User: A tryptophan sits next to last in this target, the MPN domain of UPF0758 protein Sde_3678 from Saccharophagus degradans. How does my antibody Fv meet it?

Target: SLTSTTAVKQFVSAQLRHRQSEVFALILLNTQNQLIKFVELFNGTIDSASVYPREVVKTALSHNAAAVILAHNHPSGIAEPSEPDKAITKRLQQALQLVDIRTLDHLVVGDTEAVSFAERGWI

Starting Fv: VH: EVQLVESGGGLIQPGGSLRLSCAASGLFLEFHAMSWVRQAPGKGLEWVSVIYGDGNTKYADSVKGRFTISRDNSKNTLYLQMNSLRAEDTAVYYCARITWIEASWGQGTLVTVSS VL: DIQMTQSPSSLSASVGDRVTITCQASQDIYDYLNWYQQKPGKAPKLLIYDADTLQTGVPSRFSGSGSGTDFTFTISSLQPEDIATYYCQQSYDYLLTFGQGTRLEIK

Predicted complex (target, then binder):
Amino acid sequence: SLTSTTAVKQFVSAQLRHRQSEVFALILLNTQNQLIKFVELFNGTIDSASVYPREVVKTALSHNAAAVILAHNHPSGIAEPSEPDKAITKRLQQALQLVDIRTLDHLVVGDTEAVSFAERGWI
Amino acid sequence: EVQLVESGGGLIQPGGSLRLSCAASGLFLEFHAMSWVRQAPGKGLEWVSVIYGDGNTKYADSVKGRFTISRDNSKNTLYLQMNSLRAEDTAVYYCARITWIEASWGQGTLVTVSS
Amino acid sequence: DIQMTQSPSSLSASVGDRVTITCQASQDIYDYLNWYQQKPGKAPKLLIYDADTLQTGVPSRFSGSGSGTDFTFTISSLQPEDIATYYCQQSYDYLLTFGQGTRLEIK
């Protein structure tokens, strides 16, 4: 069950924290914020050249998501979001907003902690 | 559609206390950073306090130790407890959700602190 | 605190005029700057975010530019309904701060 920020952080950390490369994933949610699917979309450096908004939007629409949570890991172990992480997050939020899909959060997973954009008041 | 509705404003004497409420619909407060912003008559906007999704809080120096932001997730309601009120606290108080690309504001509730 | 210095404090212009308001941050805030319009008795309304991006439904006569510490808000052709007070606001730091406001009037 993914009904709290703590539960989401634990779920995402379990999936991503030990990965050897950066992995960008979506948590797809219905109108009641229940999990539809966890989808790993991209591998490698997470930035505007490697994360494609049309693929994120297409994936969300194909599963009839009402909302998404974005997630990726930092193999370095440091969960603090980079400026490229922030830039791609804004771009994705804008793209999803145009098709009436809410972006509830973006989680960055390190070795021992995860950082939530929503908890930082950024989204 | 997000709606924020403030209540609880009124006239109070210096040194008194007042509790403001902000009823939210169209969003769940526990997932969002929520702020109080005030505006003294004829003056500009001043941020007062924020509560984050994880429950962490921050305050402007001018209100630290006197004001407390809180929320009741079961009622989807944000609160501002104001103690030891001063004349300079006279303002319209707005609750707001302010992010990088979005802003939703209530219509405000007037607090007047005078003898 | 990040200080936001807005100028001018008031401005009088004619319908059809180009209006420019400036905002200066006390430190680099990159493009994390919003512009608001506030009409008397109403809550502020977000017009521009990320320094230069128009919010949905905002007329194209409004624009913003700048980055770092110096930002500009422009109304290309002033309309009667644009009478309001305008505020810049930085969103770089969690401790949000606003400019002092610019009161715009029609001559």

Model: That is target Trp122, in a loop. Heavy-chain Trp100 lies against it and forms a backbone hydrogen bond with it. Nearby, light-chain Asp31 and Asp50 form salt bridges with Lys90 on a target helix. Numbering is sequential along each chain.

Every structure and effect here comes from computation, not measurement. Each mutant is built on and compared with the working design, the best so far.

User: What happens to binding if we go with heavy-chain L27R and F31W?

Model: It is predicted to improve, and this becomes the working design. In CDR-H1, Phe31 only grazes the target, whereas the larger Trp31 rests against target Thr3, Thr5, Val8, Ile69, Leu104 and Asp105. Position 27 makes no steady contact either way, so filling that largely hydrophobic patch is the likelier cause.

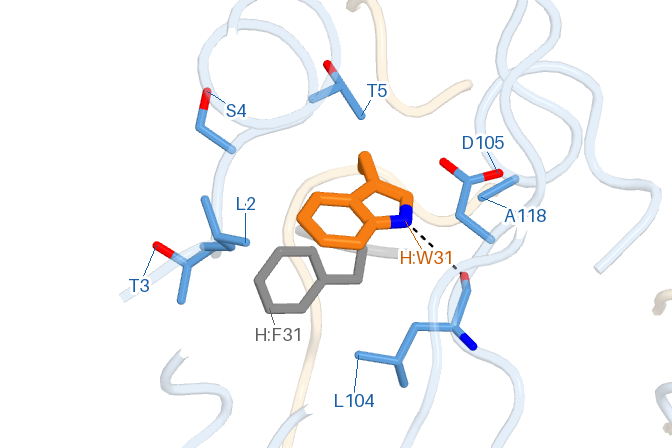
Heavy-chain F31W, old side chain gray and new orange, with target residues including Thr3, Thr5 and Leu104 in blue. Each close-up shows one of several predicted models, with close polar atoms joined by dashes; the text goes by what most predictions agree on, which may be fewer bonds.

User: Quick check on heavy-chain L29F and Y52F: gain, loss, or wash?

Model: A large predicted gain, and both carry forward. Position 29 has no steady contact before or after. Phe52, in CDR-H2, keeps target Glu119 but loses Arg120. Meanwhile, heavy-chain Phe28 settles onto target Thr31, Ala66 and Ala67. A reshaped CDR-H1 may explain the gain, though neither mutation is isolated.

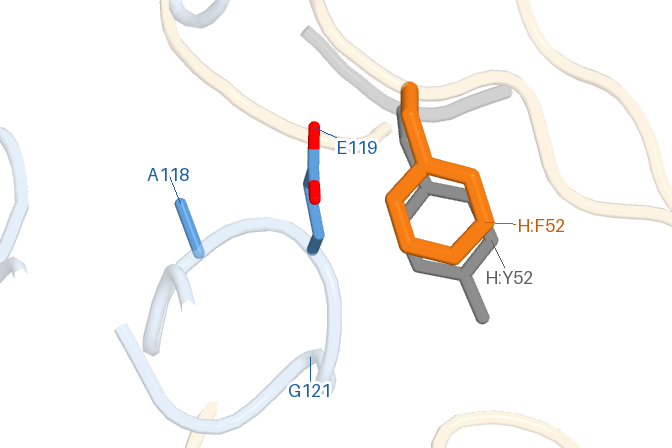
Heavy-chain Y52F near target Ala118, Glu119 and Gly121, with the old binder laid onto the new pose.

User: What happens to affinity with heavy-chain F28S and light-chain Y30D?

Model: Predicted affinity falls sharply. Ser28 gives up the ring's contacts with target Thr31, Ala66, Ala67, Arg102 and Leu104, and neighboring hydrogen bonds to target Asn33 vanish. In CDR-L1, Tyr30 lies against target Glu83, where Asp30 puts a like charge. Both lost packing and repulsion probably hurt.

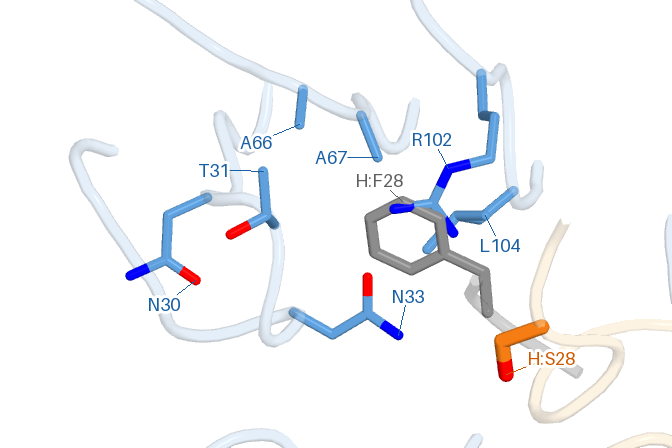
Heavy-chain F28S with target Thr31, Ala66, Ala67, Arg102 and Leu104.

User: Do heavy-chain I101P and light-chain D50E make it bind better?

Model: No, predicted binding is far worse. Ile101, in CDR-H3, normally contacts target Gln93, and Asp50, in CDR-L2, pairs with target Lys90. The mutant has no reliable pose, so its contacts are unknown. Proline might distort the backbone beside heavy-chain Trp100.

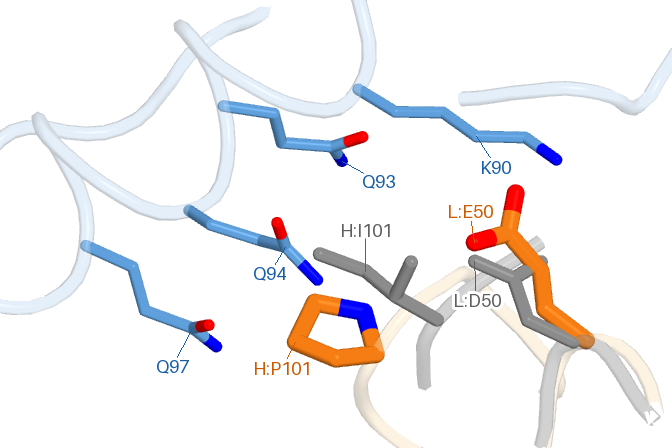
Light-chain D50E and heavy-chain I101P near target Lys90 and Gln93, with the mutant laid onto the earlier pose.

User: Are light-chain Y32W and Y92D neutral for binding?

Model: Yes, about neutral in the prediction, so the working design stays. Trp32 covers target Lys90 as Tyr32 does. Position 92 keeps its hydrogen bond to target Trp122, which runs through the backbone. Light-chain Asp31 loses its salt bridge while light-chain Tyr94 picks up target Arg120, perhaps an even trade.

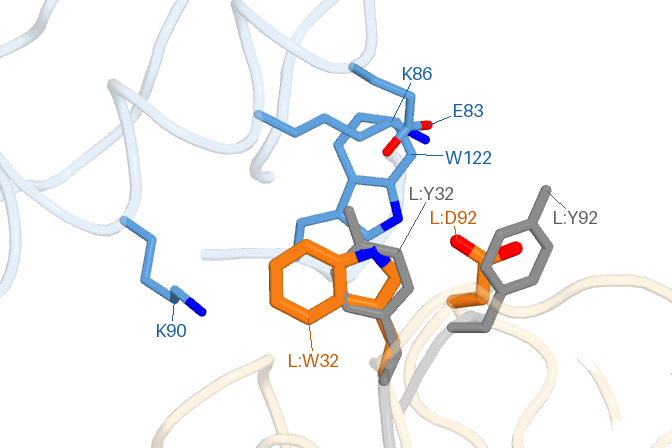
Light-chain Y32W and Y92D with target Glu83, Lys86, Lys90 and Trp122.

User: What if we go with heavy-chain I101V and light-chain D31M?

Model: Modelled binding gets weaker. The shorter Val101 scarcely reaches target Gln93, where isoleucine packs, and uncharged Met31 gives up the salt bridge to target Lys90. Either loss could account for it.

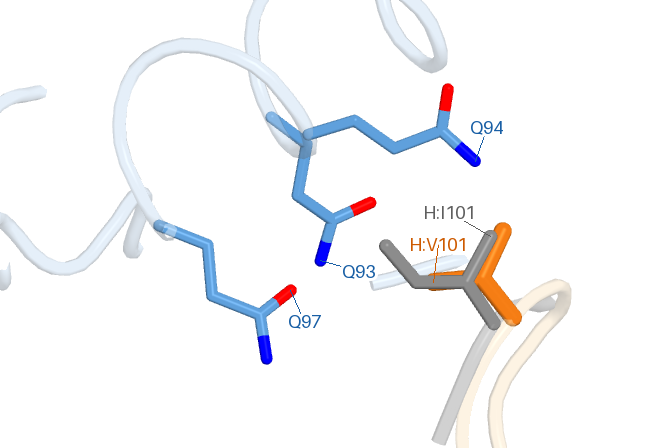
Heavy-chain I101V with target Gln93, Gln94 and Gln97.

User: Heavy-chain F28Y with light-chain Y32Q and Y49L: gain, loss, or wash?

Model: A large predicted loss. Tyr28 leaves target Thr31 and Ala66 for Asn33, while heavy-chain Trp31 loses its hold on Asn33, so the added hydroxyl may disturb their shared patch. Gln32 only brushes target Lys90, and Leu49, in the framework, cannot replace tyrosine's hydrogen bond to target Gln94. Any of these may contribute.

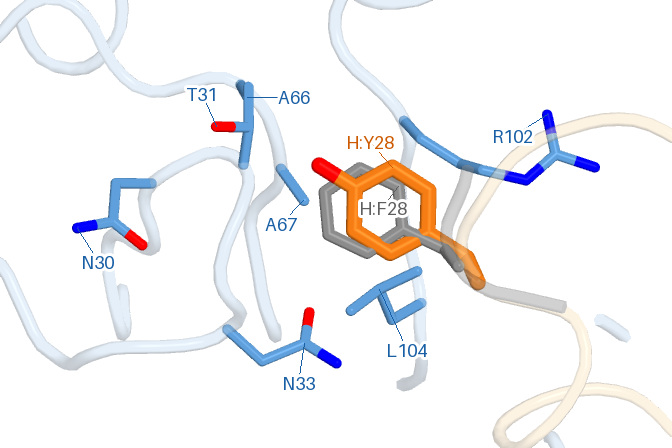
Heavy-chain F28Y with target Thr31, Asn33, Ala66 and Ala67.

User: What happens to affinity with heavy-chain F28Y, T99S and E102D?

Model: Computed affinity falls steeply. Tyr28 again shifts toward target Asn33, this time leaving Thr31 and both alanines, and heavy-chain Glu30 and Trp31 lose their hydrogen bonds to Asn33. Ser99 still contacts target Ile123, and Asp102 forfeits only a glancing touch on target Arg102. That makes Tyr28 the main suspect.

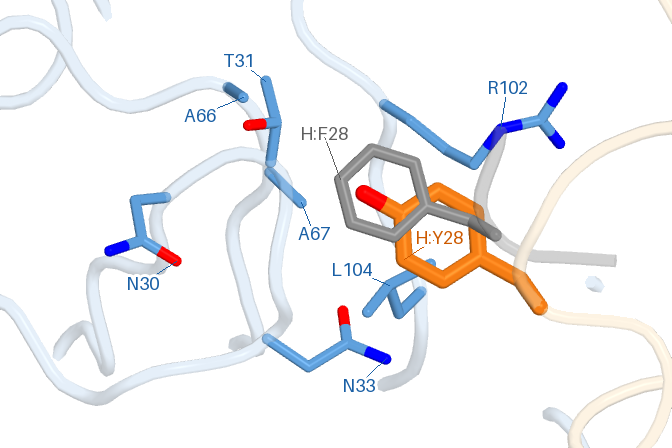
Heavy-chain F28Y with target Asn33, Arg102 and Leu104.

User: Do heavy-chain H32Q and T99V with light-chain D93N make it bind better?

Model: Yes, predicted binding goes up, making this the working design. Val99 swaps threonine's hydroxyl for a methyl and contacts target Trp122 as well as Ile123, a plausible hydrophobic match. Asn93 drops a charge and comes within grazing distance of target Arg120 and Trp122. Gln32 loses histidine's hydrogen bond to target Arg102, a loss the combination tolerates.

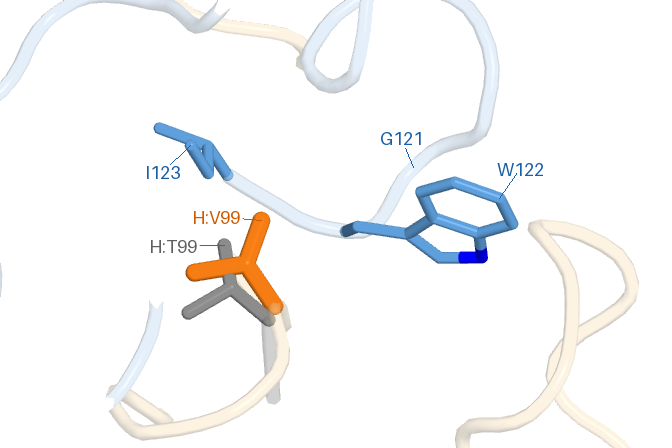
Heavy-chain T99V with target Gly121, Trp122 and Ile123.

User: Are heavy-chain W100V and light-chain D50E neutral?

Model: No, they are predicted to be very detrimental. Trp100 spans target Lys86, Lys90, Phe117 and Trp122, whereas Val100 reaches only Trp122 and lacks the backbone hydrogen bond. Glu50 preserves the salt bridge to Lys90, which points to the missing indole ring as the cause.

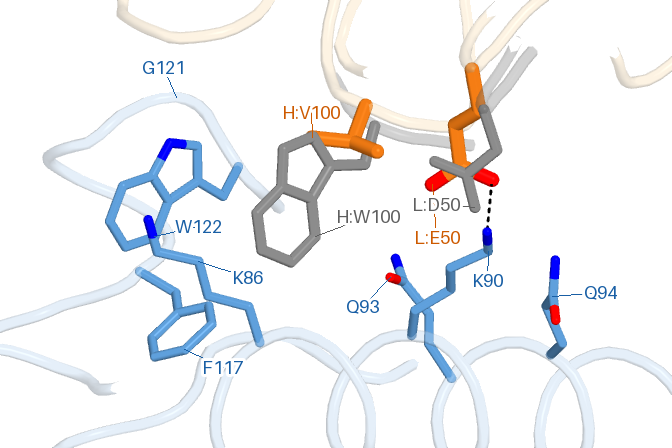
Heavy-chain W100V and light-chain D50E with target Lys86, Lys90, Phe117 and Trp122.

User: What happens to binding with heavy-chain W31I and light-chain Y94N?

Model: It is expected to get much weaker. Trp31 covers target Ser4, Val8, Ile69 and Leu104 and hydrogen-bonds to Asn33, while Ile31 just skims Leu104. Hydrophobicity alone seems insufficient there. In CDR-L3, Asn94 also loses tyrosine's packing and backbone hydrogen bond with target Arg120.

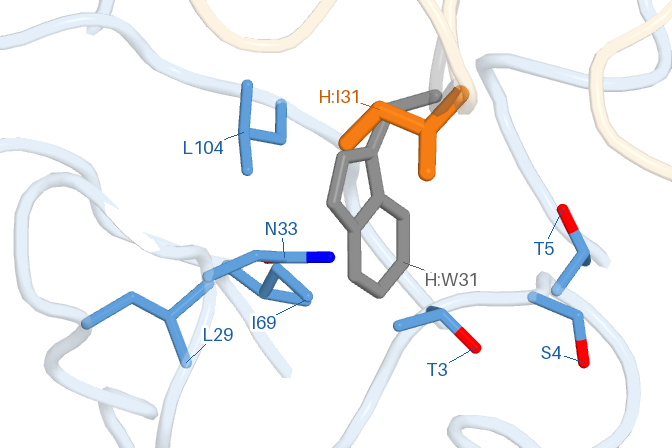
Heavy-chain W31I with target Ser4, Asn33, Ile69 and Leu104.

User: Heavy-chain W100L and light-chain Y94K: gain, loss, or wash?

Model: A large predicted loss, with no trustworthy pose to inspect. Leucine, like valine, may be too small for the space between target Lys90, Phe117 and Trp122. Lys94 could also put a positive charge near target Arg120, where tyrosine packs.

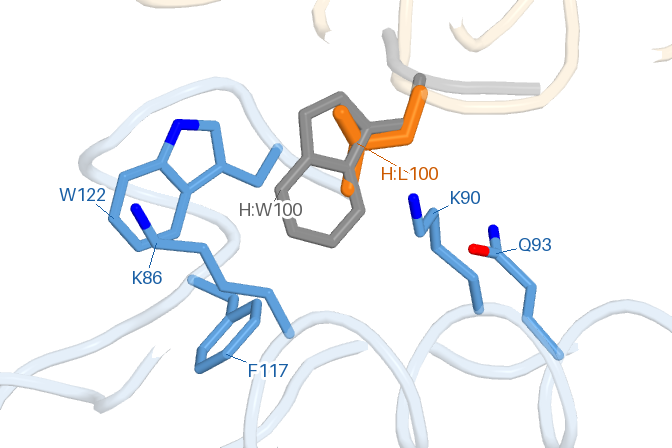
Heavy-chain W100L with target Lys86, Lys90, Phe117 and Trp122.

User: How does affinity respond to heavy-chain F28Y with light-chain Y32Q and Y94L?

Model: Predicted affinity falls. Tyr28 hydrogen-bonds to the backbone of target Asn30 but again leaves Thr31 and Ala66. Gln32 loses tyrosine's hydrogen bond to target Glu83 and its packing on Lys90. Leu94 still contacts target Arg120, without the backbone bond. The new polar contact apparently cannot offset these losses.

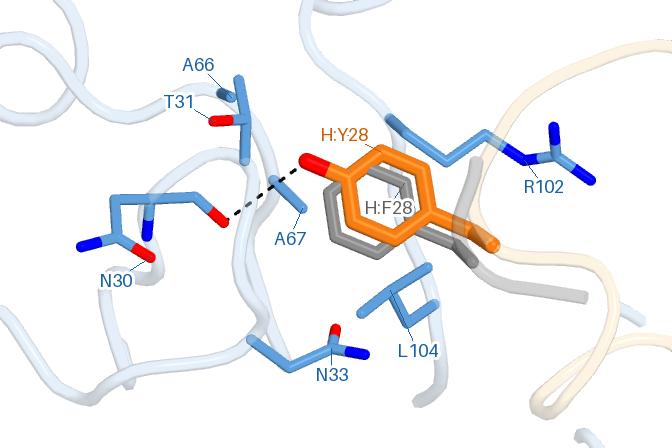
Heavy-chain F28Y with target Asn30, Thr31, Asn33 and Ala66.

User: Do heavy-chain F52W and light-chain Y94N make it bind better?

Model: No, it is modelled to bind worse. Trp52 trades packing on target Ala118 for hydrogen bonds to the backbone of Ala118 and Glu119, but Asn94 again loses tyrosine's grip on target Arg120. Both mutants carrying Y94N decline, which casts suspicion on it without clearing Trp52.

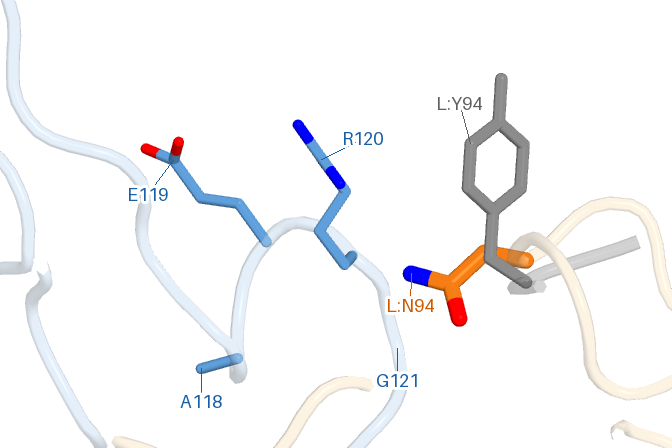
Light-chain Y94N with target Ala118, Glu119, Arg120 and Gly121.

User: Are light-chain Y32D and D50L neutral?

Model: No, they are predicted to be beneficial, and both join the working design. The partners of target Lys90 swap roles. Asp32 forms a salt bridge in place of tyrosine's packing and its bond to target Glu83, while Leu50 gives up a salt bridge but still packs on the lysine. This may better match lysine's charged tip and nonpolar stem, though neither mutation is tested alone.

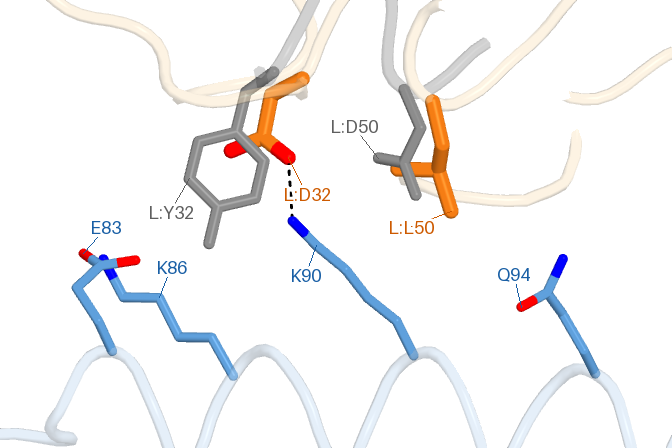
Light-chain Y32D and D50L with target Glu83, Lys86, Lys90 and Gln94.

User: What happens to binding with heavy-chain R97F and light-chain S91G?

Model: It weakens in the prediction. Position 97 goes from brushing target Ile123 to brushing target Arg102, and position 91 only grazes target Trp122 either way, which explains little. The effect may be indirect: heavy-chain Glu102 gains a salt bridge to target Arg102, but heavy-chain Trp31 loses target Leu2 and its hydrogen bond to Asn33.

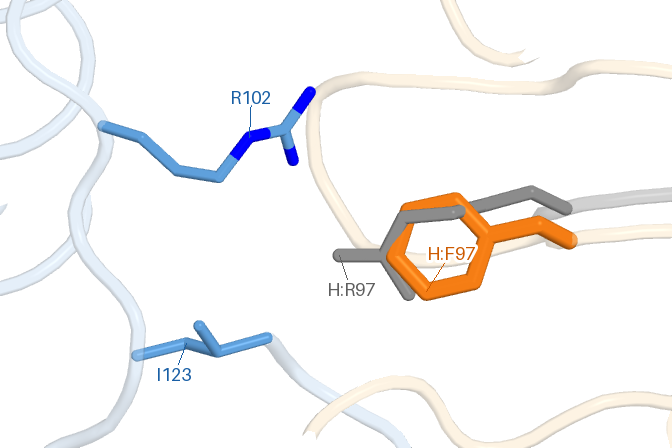
Heavy-chain R97F with target Arg102 and Ile123.

User: Which design comes out best?

Model: The one carrying heavy-chain L27R, L29F, F31W, H32Q, Y52F and T99V with light-chain Y32D, D50L and D93N. Its modelled interface is confident, and it is predicted to bind far better than the start.

Final Fv: VH: EVQLVESGGGLIQPGGSLRLSCAASGRFFEWQAMSWVRQAPGKGLEWVSVIFGDGNTKYADSVKGRFTISRDNSKNTLYLQMNSLRAEDTAVYYCARIVWIEASWGQGTLVTVSS VL: DIQMTQSPSSLSASVGDRVTITCQASQDIYDDLNWYQQKPGKAPKLLIYLADTLQTGVPSRFSGSGSGTDFTFTISSLQPEDIATYYCQQSYNYLLTFGQGTRLEIK

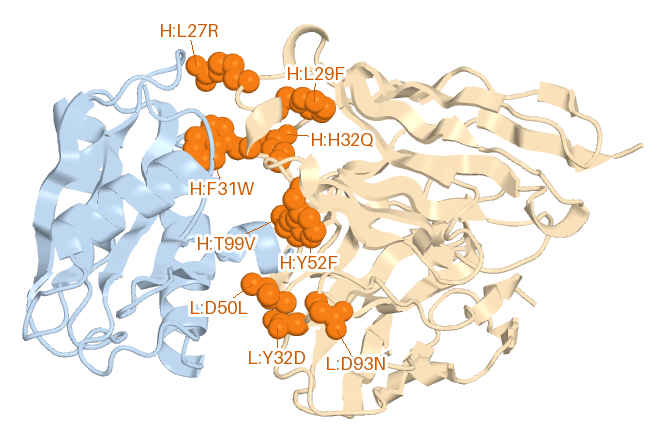
The final complex, target pale blue and binder pale orange, with side chains that differ from the start as orange spheres.

User: So what does this target want from a binder?

Model: The predictions favor large aromatic side chains in two places, with the caveat that every mutant combines mutations. Heavy-chain Trp100 fits among target Lys86, Lys90, Phe117 and Trp122, flanked by hydrophobic Val99 and Ile101. Heavy-chain Phe28 and Trp31 cover the patch around target Val8, Ala66, Ala67, Ile69 and Leu104, with heavy-chain Glu30 and Trp31 hydrogen-bonding to target Asn33.

Around target Lys90, they favor acids plus nonpolar packing, supplied by light-chain Asp31, Asp32 and Leu50. They also favor keeping light-chain tyrosines 30, 49 and 94, near target Glu83, Gln94 and Arg120 respectively.

They argue against shrinking either heavy-chain tryptophan, serine or tyrosine at heavy-chain 28, and proline at heavy-chain 101. On the light chain, they disfavor glutamine at 32 and an acid at 30, facing target Glu83.